Target, an acyltransferase from Aliarcobacter (possibly a single domain): MNGREEVYIRIGENSSIVIDGDFVLGNGTKIFLENNANLYIGGKKNESLSGITKNTTIMVKKQLHIGYDAVISWDVFITDCDWHKIEGQSSQEDIFIGNHVWITSGVKILKGSYIGDNCILGTNSIINSKINFENSLIAGNPAKVVKSNIFWSRDL

Starting design, a 66-residue minibinder: SDDADDLIQLIIFDFAGLPPERIDEQLEIIRRLAERINGEYRIASVERLSPDTNRFRVTMVRKDDQ

This is the structural model for those sequences.
């Protein structure tokens, strides 16, 4: 009976959420925008439903960009910040996720990640770097390109 | 679906950055975001959870359900 798990959206001061198309937030999804944080989710009205199936946490300290036609499964974690001090390192770095990216279950996308268009992020992978490739299966901990020239669709 | 949990979705909006007296701004943000979230659902009610918090429960019901 998980249908009653609430979606939770915390909106900090001077923060913004912009969703340009339709975007599903499935049950149990939590979004936390800190003060001065920006979340952008691309989309086109009435084209494809993109969204999060369920039970996913997004924590934005500064900047998160998700392109249109994103498909996010469940138990995903996305944050642009370490949330603890690490001496000698920036605790936050922007995240950019391209268009038509399939983020499968258990994936973690951490500060400074960059994912190109049309990629699939394999189950339980950890992305923490710029993976400047398109049309690729990206998997592992740390994640890397496992297969190139892939194409996926919502038909299933 | 035949399951009752497909009929209703609950969304909590927590406006940590806005003063409680700015309820019109908070309601407009809720209205705008809810229109984008789960396009198969509509707003049935908006309920402030307590006078001491800037938290709202938004009850969404599936469109075209009888």
């Amino acid at each position: 009976m998980n249908g009653r798990e609430e979606v939770y959206i915390r909106i900090g001061e001077n923060s913004s959420i912009v969703i340009d198309g339709d975007f599903v937030l499935g049950n149990g999804t939590k979004i936390f925008l800190e003060n001065n944080a920006n979340l952008y989710i691309g989309g086109k009205k009435n084209e494809s439903l993109s969204g999060i199936t369920k039970n996913t946490t997004i924590m934005v300290k500064k900047q998160l960009h998700i392109g249109y036609d994103a498909v996010i499964s469940w138990d995903v974690f996305i944050t642009d910040c370490d949330w603890h001090k690490i001496e000698g390192q920036s605790s936050q770095e922007d995240i950019f996720i391209g268009n038509h990216v399939w983020i499968t279950s258990g994936v973690k996308i951490l500060k400074g990640s960059y994912i190109g268009d049309n990629c699939i992020l394999g189950t339980n992978s950890i992305i923490n770097s710029k993976i400047n490739f398109e049309n690729s299966l990206i998997a592992g901990n740390p994640a890397k390109v496992v297969k190139s020239n892939i194409f996926w669709s919502r038909d299933l | 679906s035949d399951d009752a949990d497909d009929l209703i979705q609950l969304i909590i909006f927590d406006f940590a950055g806005l003063p409680p007296e700015r309820i019109d701004e908070q309601l407009e943000i809720i209205r705008r975001l809810a229109e984008r979230i789960n396009g198969e659902y509509r707003i049935a009610s908006v309920e402030r959870l307590s006078p001491d918090t800037n938290r709202f429960r938004v009850t969404m019901v599936r469109k075209d359900d009888q």

The site is a strand edge. The binder's first strand pairs with the backbone of target Val7, Ile9 and Ile11. Binder Ile11, Phe13 and Phe15 meet those hydrophobic side chains, while binder Leu10, Ile12 and Asp14 face the more polar target Glu6, Tyr8 and Arg10. The binder's helix and following loop cover target Ile17, Ile19 and Phe23 to Leu25. Every structure and outcome here is computed, not measured.

## Variant 1

The D5T, N38G, R55Y variant looks in prediction like neither a better nor a worse binder than the start, which remains the running best. Binder positions 5 and 55 only grazed the target. Gly38 gives up the loop's contacts with target Val24 and Leu25, but a new backbone hydrogen bond from binder Ile37 to Leu25 may compensate.

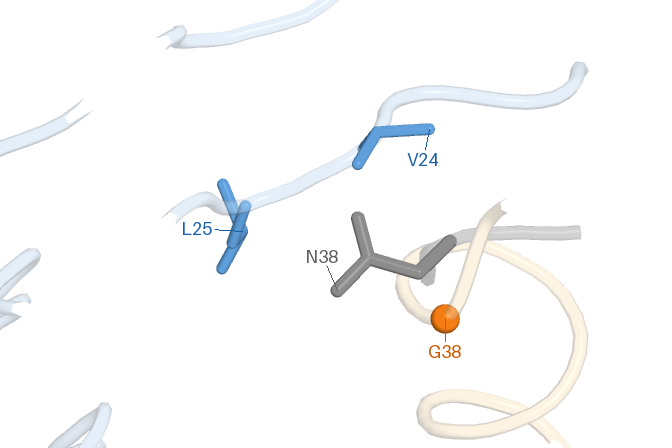
N38G beside target Val24 and Leu25, with the old side chain gray, the new orange and target residues blue. These views use one predicted model apiece and draw its polar contacts as dashes; the description keeps to bonds found in a majority of the models.

## Variant 2

I12F, I37Y, R55P against the running best: a large predicted advantage to the running best. Binder Ile12 lay against target Glu6 and Tyr8, and Ile37 against target Leu25; the variant cannot be placed reliably. Bulkier rings may crowd the site, or proline may disrupt the binder's third strand.

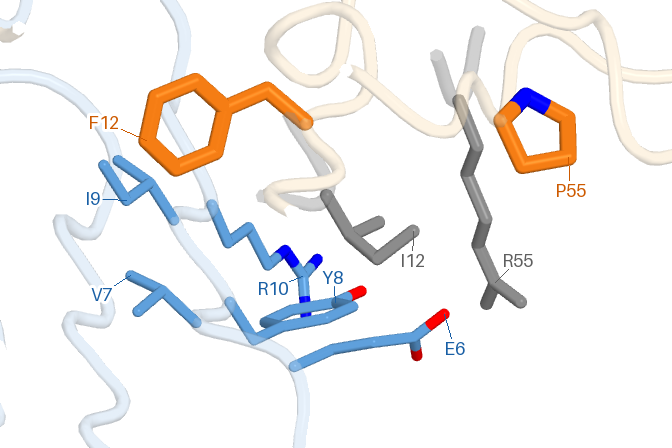
I12F and R55P laid onto the earlier pose, beside target Glu6 to Arg10.

## Variant 3

The D5N, L10F, D14N, L33M variant is predicted to lose much of its affinity, and has no dependable pose. The mutations alter side chains that met target Glu6, Tyr8, Arg10 and Ile17. Removing binder Asp14's charge beside Arg10 is one possible cause, though it is not isolated.

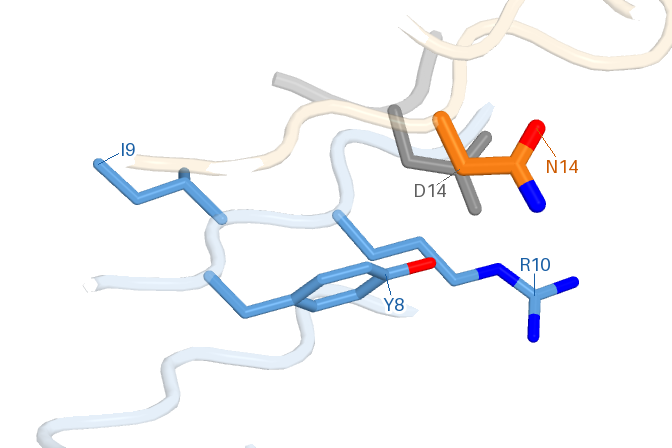
D14N laid onto the earlier pose, beside target Tyr8, Ile9 and Arg10.

## Variant 4

The note on I11L, I12M, F13M: probably a far worse binder, with no convincing modelled complex. These binder strand residues covered target Glu6 to Ile9. All stay hydrophobic, which suggests that shape, or isoleucine's preference for strands, also matters.

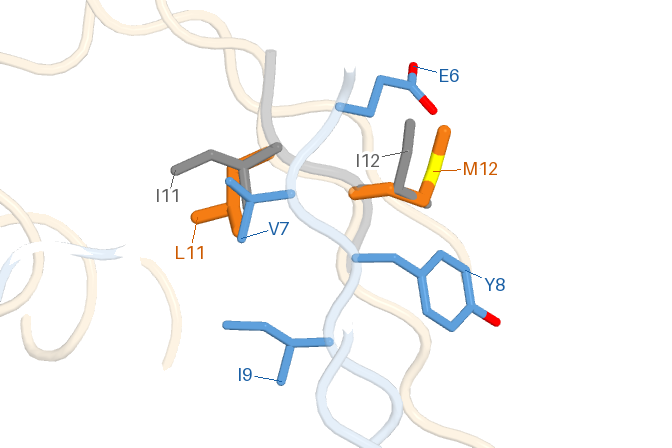
I12M and I11L beside target Glu6 to Ile9.

## Variant 5

With D5G, I12V, F13L, L33R, the binder is predicted to bind far less tightly, and its placement is uncertain. Smaller strand side chains may cover target Tyr8 and Ile9 poorly, and arginine brings charge to a helix position that touched target Ile17.

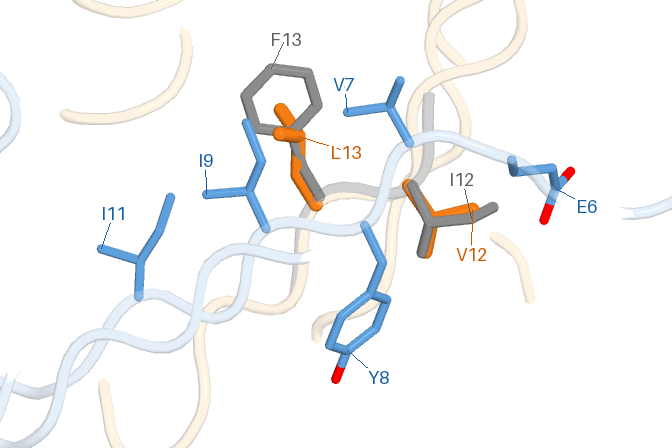
I12V and F13L beside target Glu6 to Ile9 and Ile11.

## Variant 6

Computed binding strength for F15T seems far lower than for the running best. Binder Phe15, just past the strand, rested on target Ile11, which threonine scarcely reaches. Binder Ala16 also loses its packing on target Arg10 and its backbone bond to Ile11, so the ring probably anchors this end of the pairing.

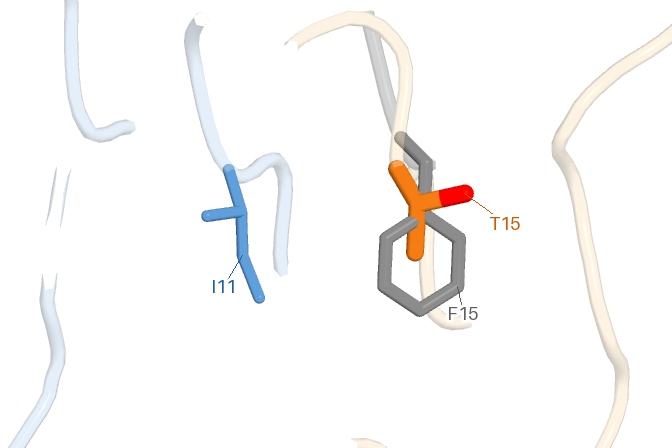
F15T beside target Ile11.

## Variant 7

The L18Q variant looks in prediction like a better binder and becomes the running best. Binder Leu18 had no lasting target contact. Glutamine lies against target Gly12 and Glu13 and hydrogen-bonds to the backbone of target Ile11 and Gly12. An amide suits exposed backbone, which may outweigh the loss of binder Ala16's bond to Ile11.

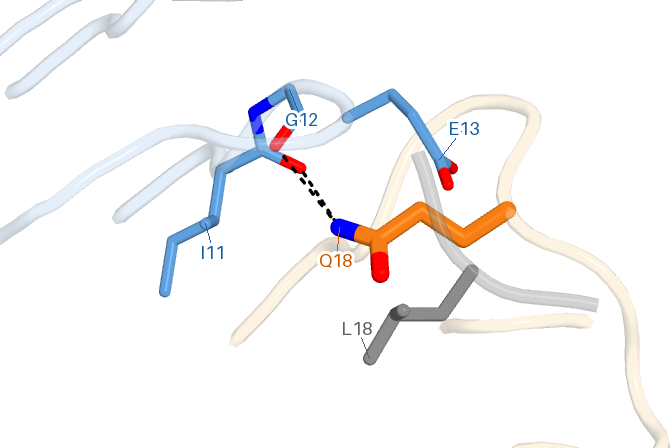
L18Q beside target Ile11, Gly12 and Glu13.

## Variant 8

D2S, I12Y, Q18M, R22Q against the running best: predicted advantage to the running best. Binder Tyr12 keeps isoleucine's contacts, and position 2 has no steady ones. Met18 cannot make glutamine's hydrogen bonds, and binder Arg22's salt bridge to target Glu13 disappears, making these loop changes the likelier causes.

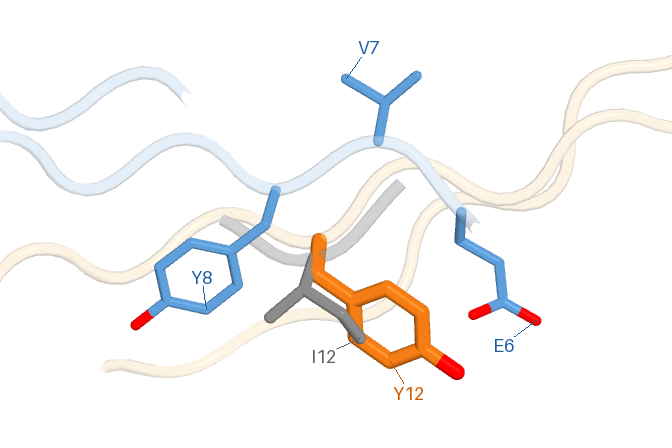
I12Y beside target Glu6, Val7 and Tyr8.

## Variant 9

The Q9E, L10F, L33D variant is expected to lose affinity heavily, and no reliable pose emerges. Binder Asp33 would put a charge against target Ile17, while Phe10 might fit poorly by target Glu6. Binder Gln9 was only brushing target Leu25 and Asn27.

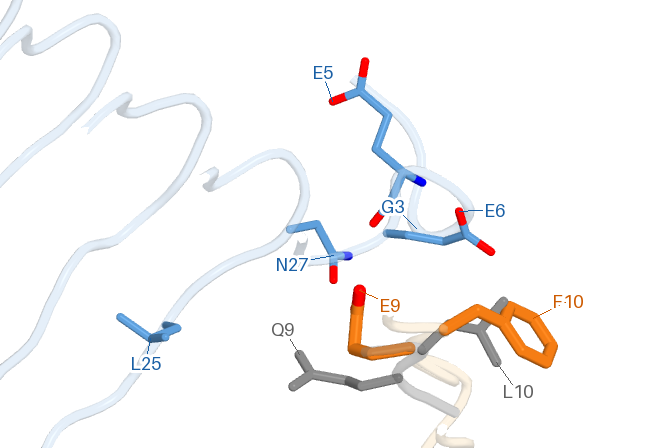
Q9E and L10F laid onto the earlier pose, near target Glu5, Glu6, Leu25 and Asn27.

## Variant 10

The note on I11V: probably neutral for predicted binding, and not carried forward. The shorter side chain keeps target Val7 but no longer reaches target Ile9. Valine retains the branching that suits a strand, which may be enough here.

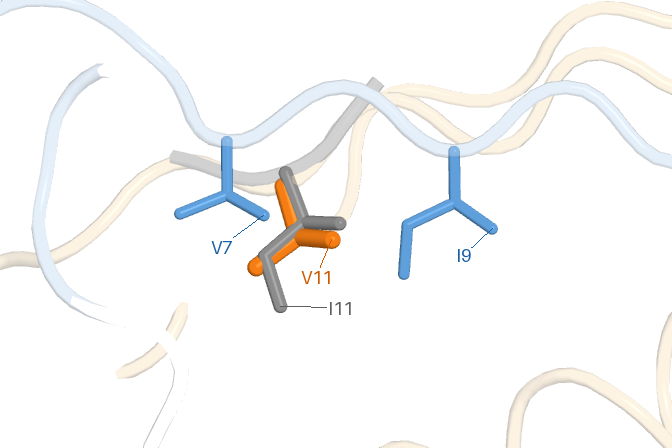
I11V beside target Val7 and Ile9.

## Variant 11

With A16P, the modelled binder appears to bind about as tightly, so the running best stands. Proline extends this loop position's packing from target Arg10 to Ile11 and Gly12. Binder Gln18 loses its hydrogen bonds, however, and the effects may cancel.

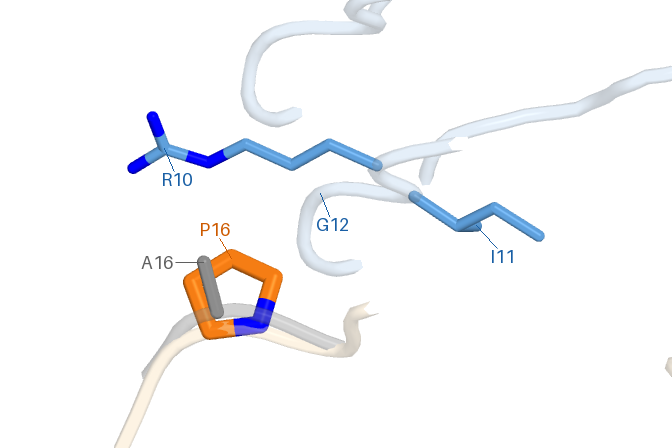
A16P beside target Arg10, Ile11 and Gly12.

## Variant 12

Predicted binding strength for I11V, I12L, I37P, N38Q is far lower than for the running best, with no trustworthy pose. I11V was tolerated alone, so suspicion falls on the others. Binder Ile37 packed against target Leu25 and bonded to the Val24 backbone, an arrangement proline could distort. Leu12 may also weaken the binder's strand.

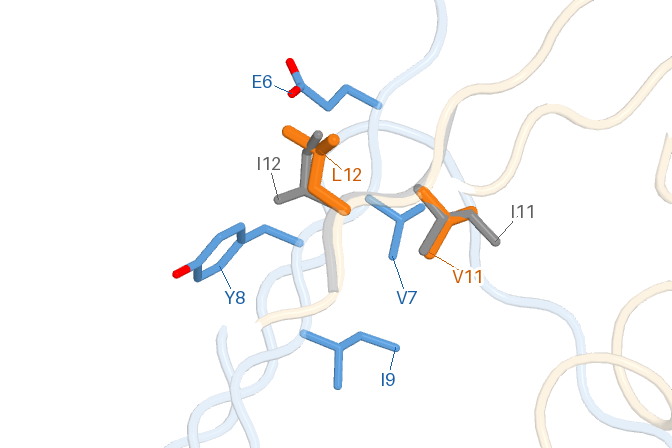
I12L and I11V beside target Glu6 to Ile9.

## Variant 13

The L10I, A16P, L33I, M60A variant looks like a better binder in prediction, and all four mutations carry forward. Binder Ile10 and Ile33 keep the leucines' contacts with target Glu6, Val7 and Ile17. Pro16 again spreads over target Arg10 to Gly12, and binder position 60 makes no steady contact. Isoleucine may stabilize the strand, but the contacts do not clearly explain the gain.

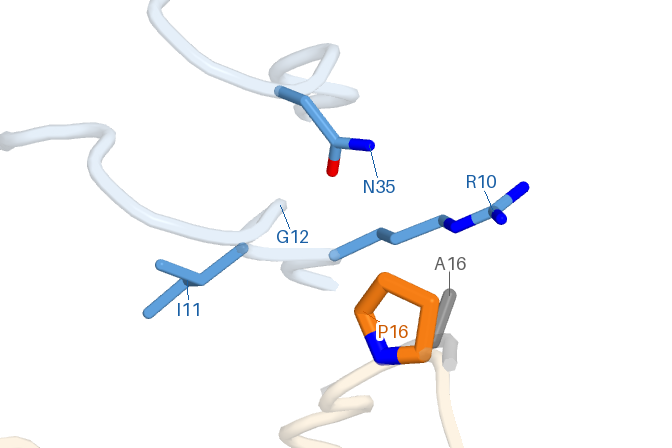
A16P with target Arg10, Ile11, Gly12 and Asn35.

## Variant 14

Q9L, I12Y, G39P against the running best: predicted advantage to the variant, which takes its place. Binder Leu9 trades hydrogen bonds to target Leu25 and Asn27 for packing on Glu5. Tyr12 stays against target Tyr8 and adds a hydrogen bond to target Arg4. Where glycine grazed target Val24, Pro39 meets target Asp22 and Leu49.

The pairing also lengthens, with binder Ile8 bonding to the target Glu5 backbone. I12Y appeared in the unfavorable variant 8 too, so it cannot take the credit alone.

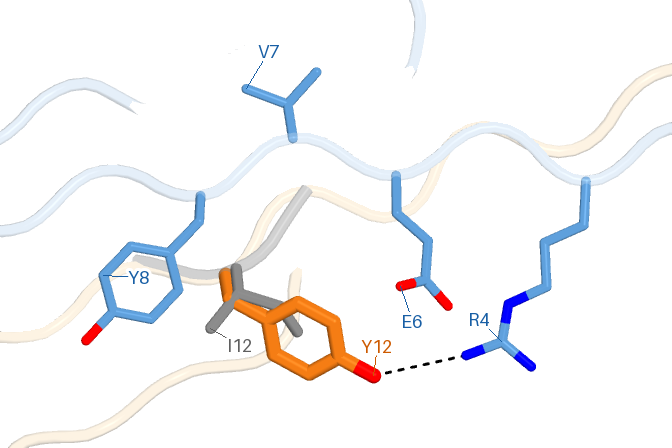
I12Y beside target Arg4, Glu6, Val7 and Tyr8.

## Variant 15

The D14S, R22K, N38H variant loses predicted affinity. Binder Ser14 preserves the backbone pairing but drops aspartate's hydrogen bond to target Tyr8 and salt bridge to Arg10, a plausible cause. Binder His38 also loses the backbone bond to target Phe23 and packing on Leu25. Binder position 22 has no steady contact either way.

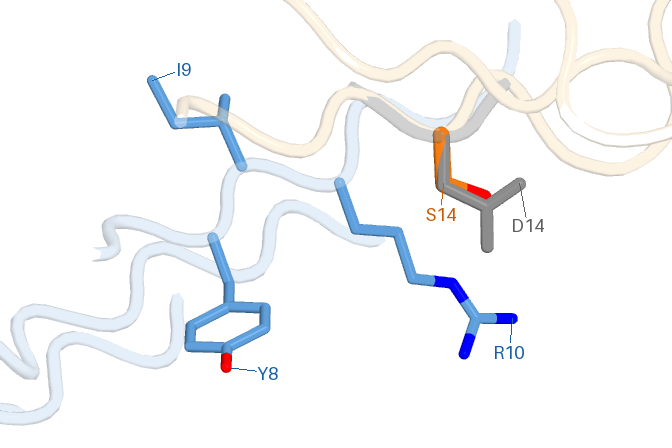
D14S beside target Tyr8, Ile9 and Arg10.

## Variant 16

The note on L7T, I8L, Y12Q, F13A: probably a far worse binder, by prediction. Binder positions 7 and 8 keep their contacts, but Gln12 loses the bond to target Arg4, and Ala13 hardly reaches target Ile9. Binder Ile33 also leaves target Ile17. The strand's backbone bonds survive, suggesting that pairing needs side-chain support.

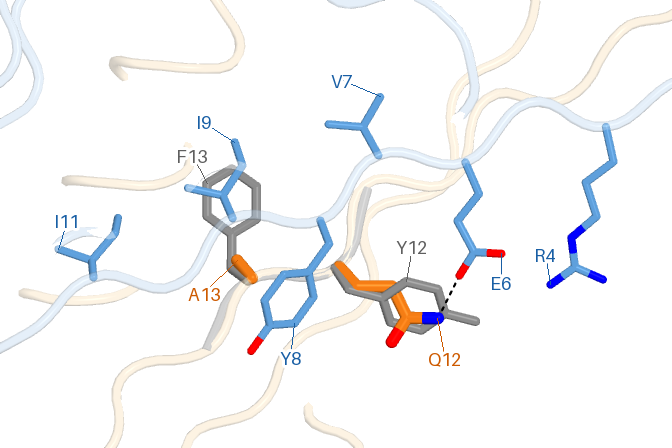
Y12Q and F13A near target Arg4, Tyr8 and Ile9.

## Variant 17

With Q18T, the binder is expected to bind about as tightly, and the running best stands. By now binder Gln18 only skims target Ile11 to Glu13, and threonine skims Glu13, so there is probably little to lose.

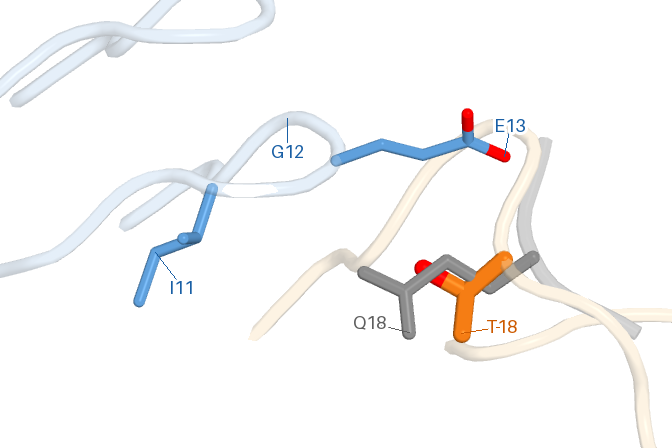
Q18T beside target Ile11, Gly12 and Glu13.

## Overall best

Variant 14 is the overall best, carrying Q9L, L10I, I12Y, A16P, L18Q, L33I, G39P and M60A. It is predicted to bind far better than the start, with a confidently modelled interface.

Final design: SDDADDLILIIYFDFPGQPPERIDEQLEIIRRIAERINPEYRIASVERLSPDTNRFRVTAVRKDDQ

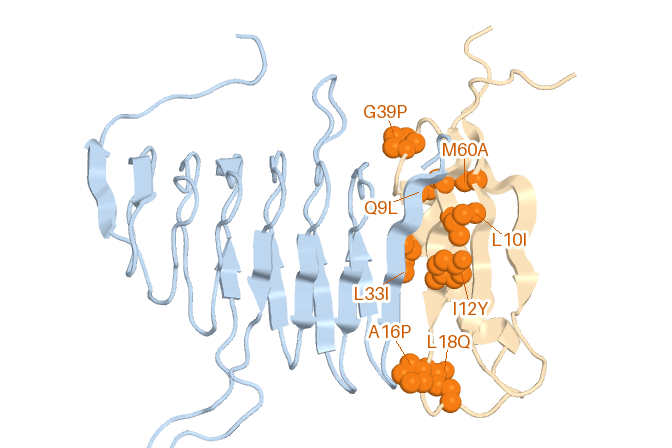
The final complex, with the target pale blue, the binder pale orange and side chains that differ from the start as orange spheres.

## What the target wants

The predictions favor a binder strand, residues 7 to 14, paired along target Gly3 to Ile11. On its hydrophobic side, binder position 11 accepts isoleucine or valine, while Phe13 and the adjoining Phe15 cover target Ile9 and Ile11. Of these rings, only Phe15 is tested alone. On the polar side, the favored design matches binder Tyr12 to target Arg4 and Tyr8, and binder Asp14 to target Tyr8 and Arg10.

Around the strand, the predictions favor aliphatic side chains at binder positions 33 and 37, against target Ile17 and Leu25, and accommodate prolines at loop positions 16 and 39. Glutamine at binder position 18 helps when it reaches the target backbone, though threonine does about as well in the final design.

The clearest thing to avoid is shrinking binder Phe15. Combined mutations also argue, less directly, against replacing binder Phe13, neutralizing Asp14, charging position 33, or putting proline at 37 or 55.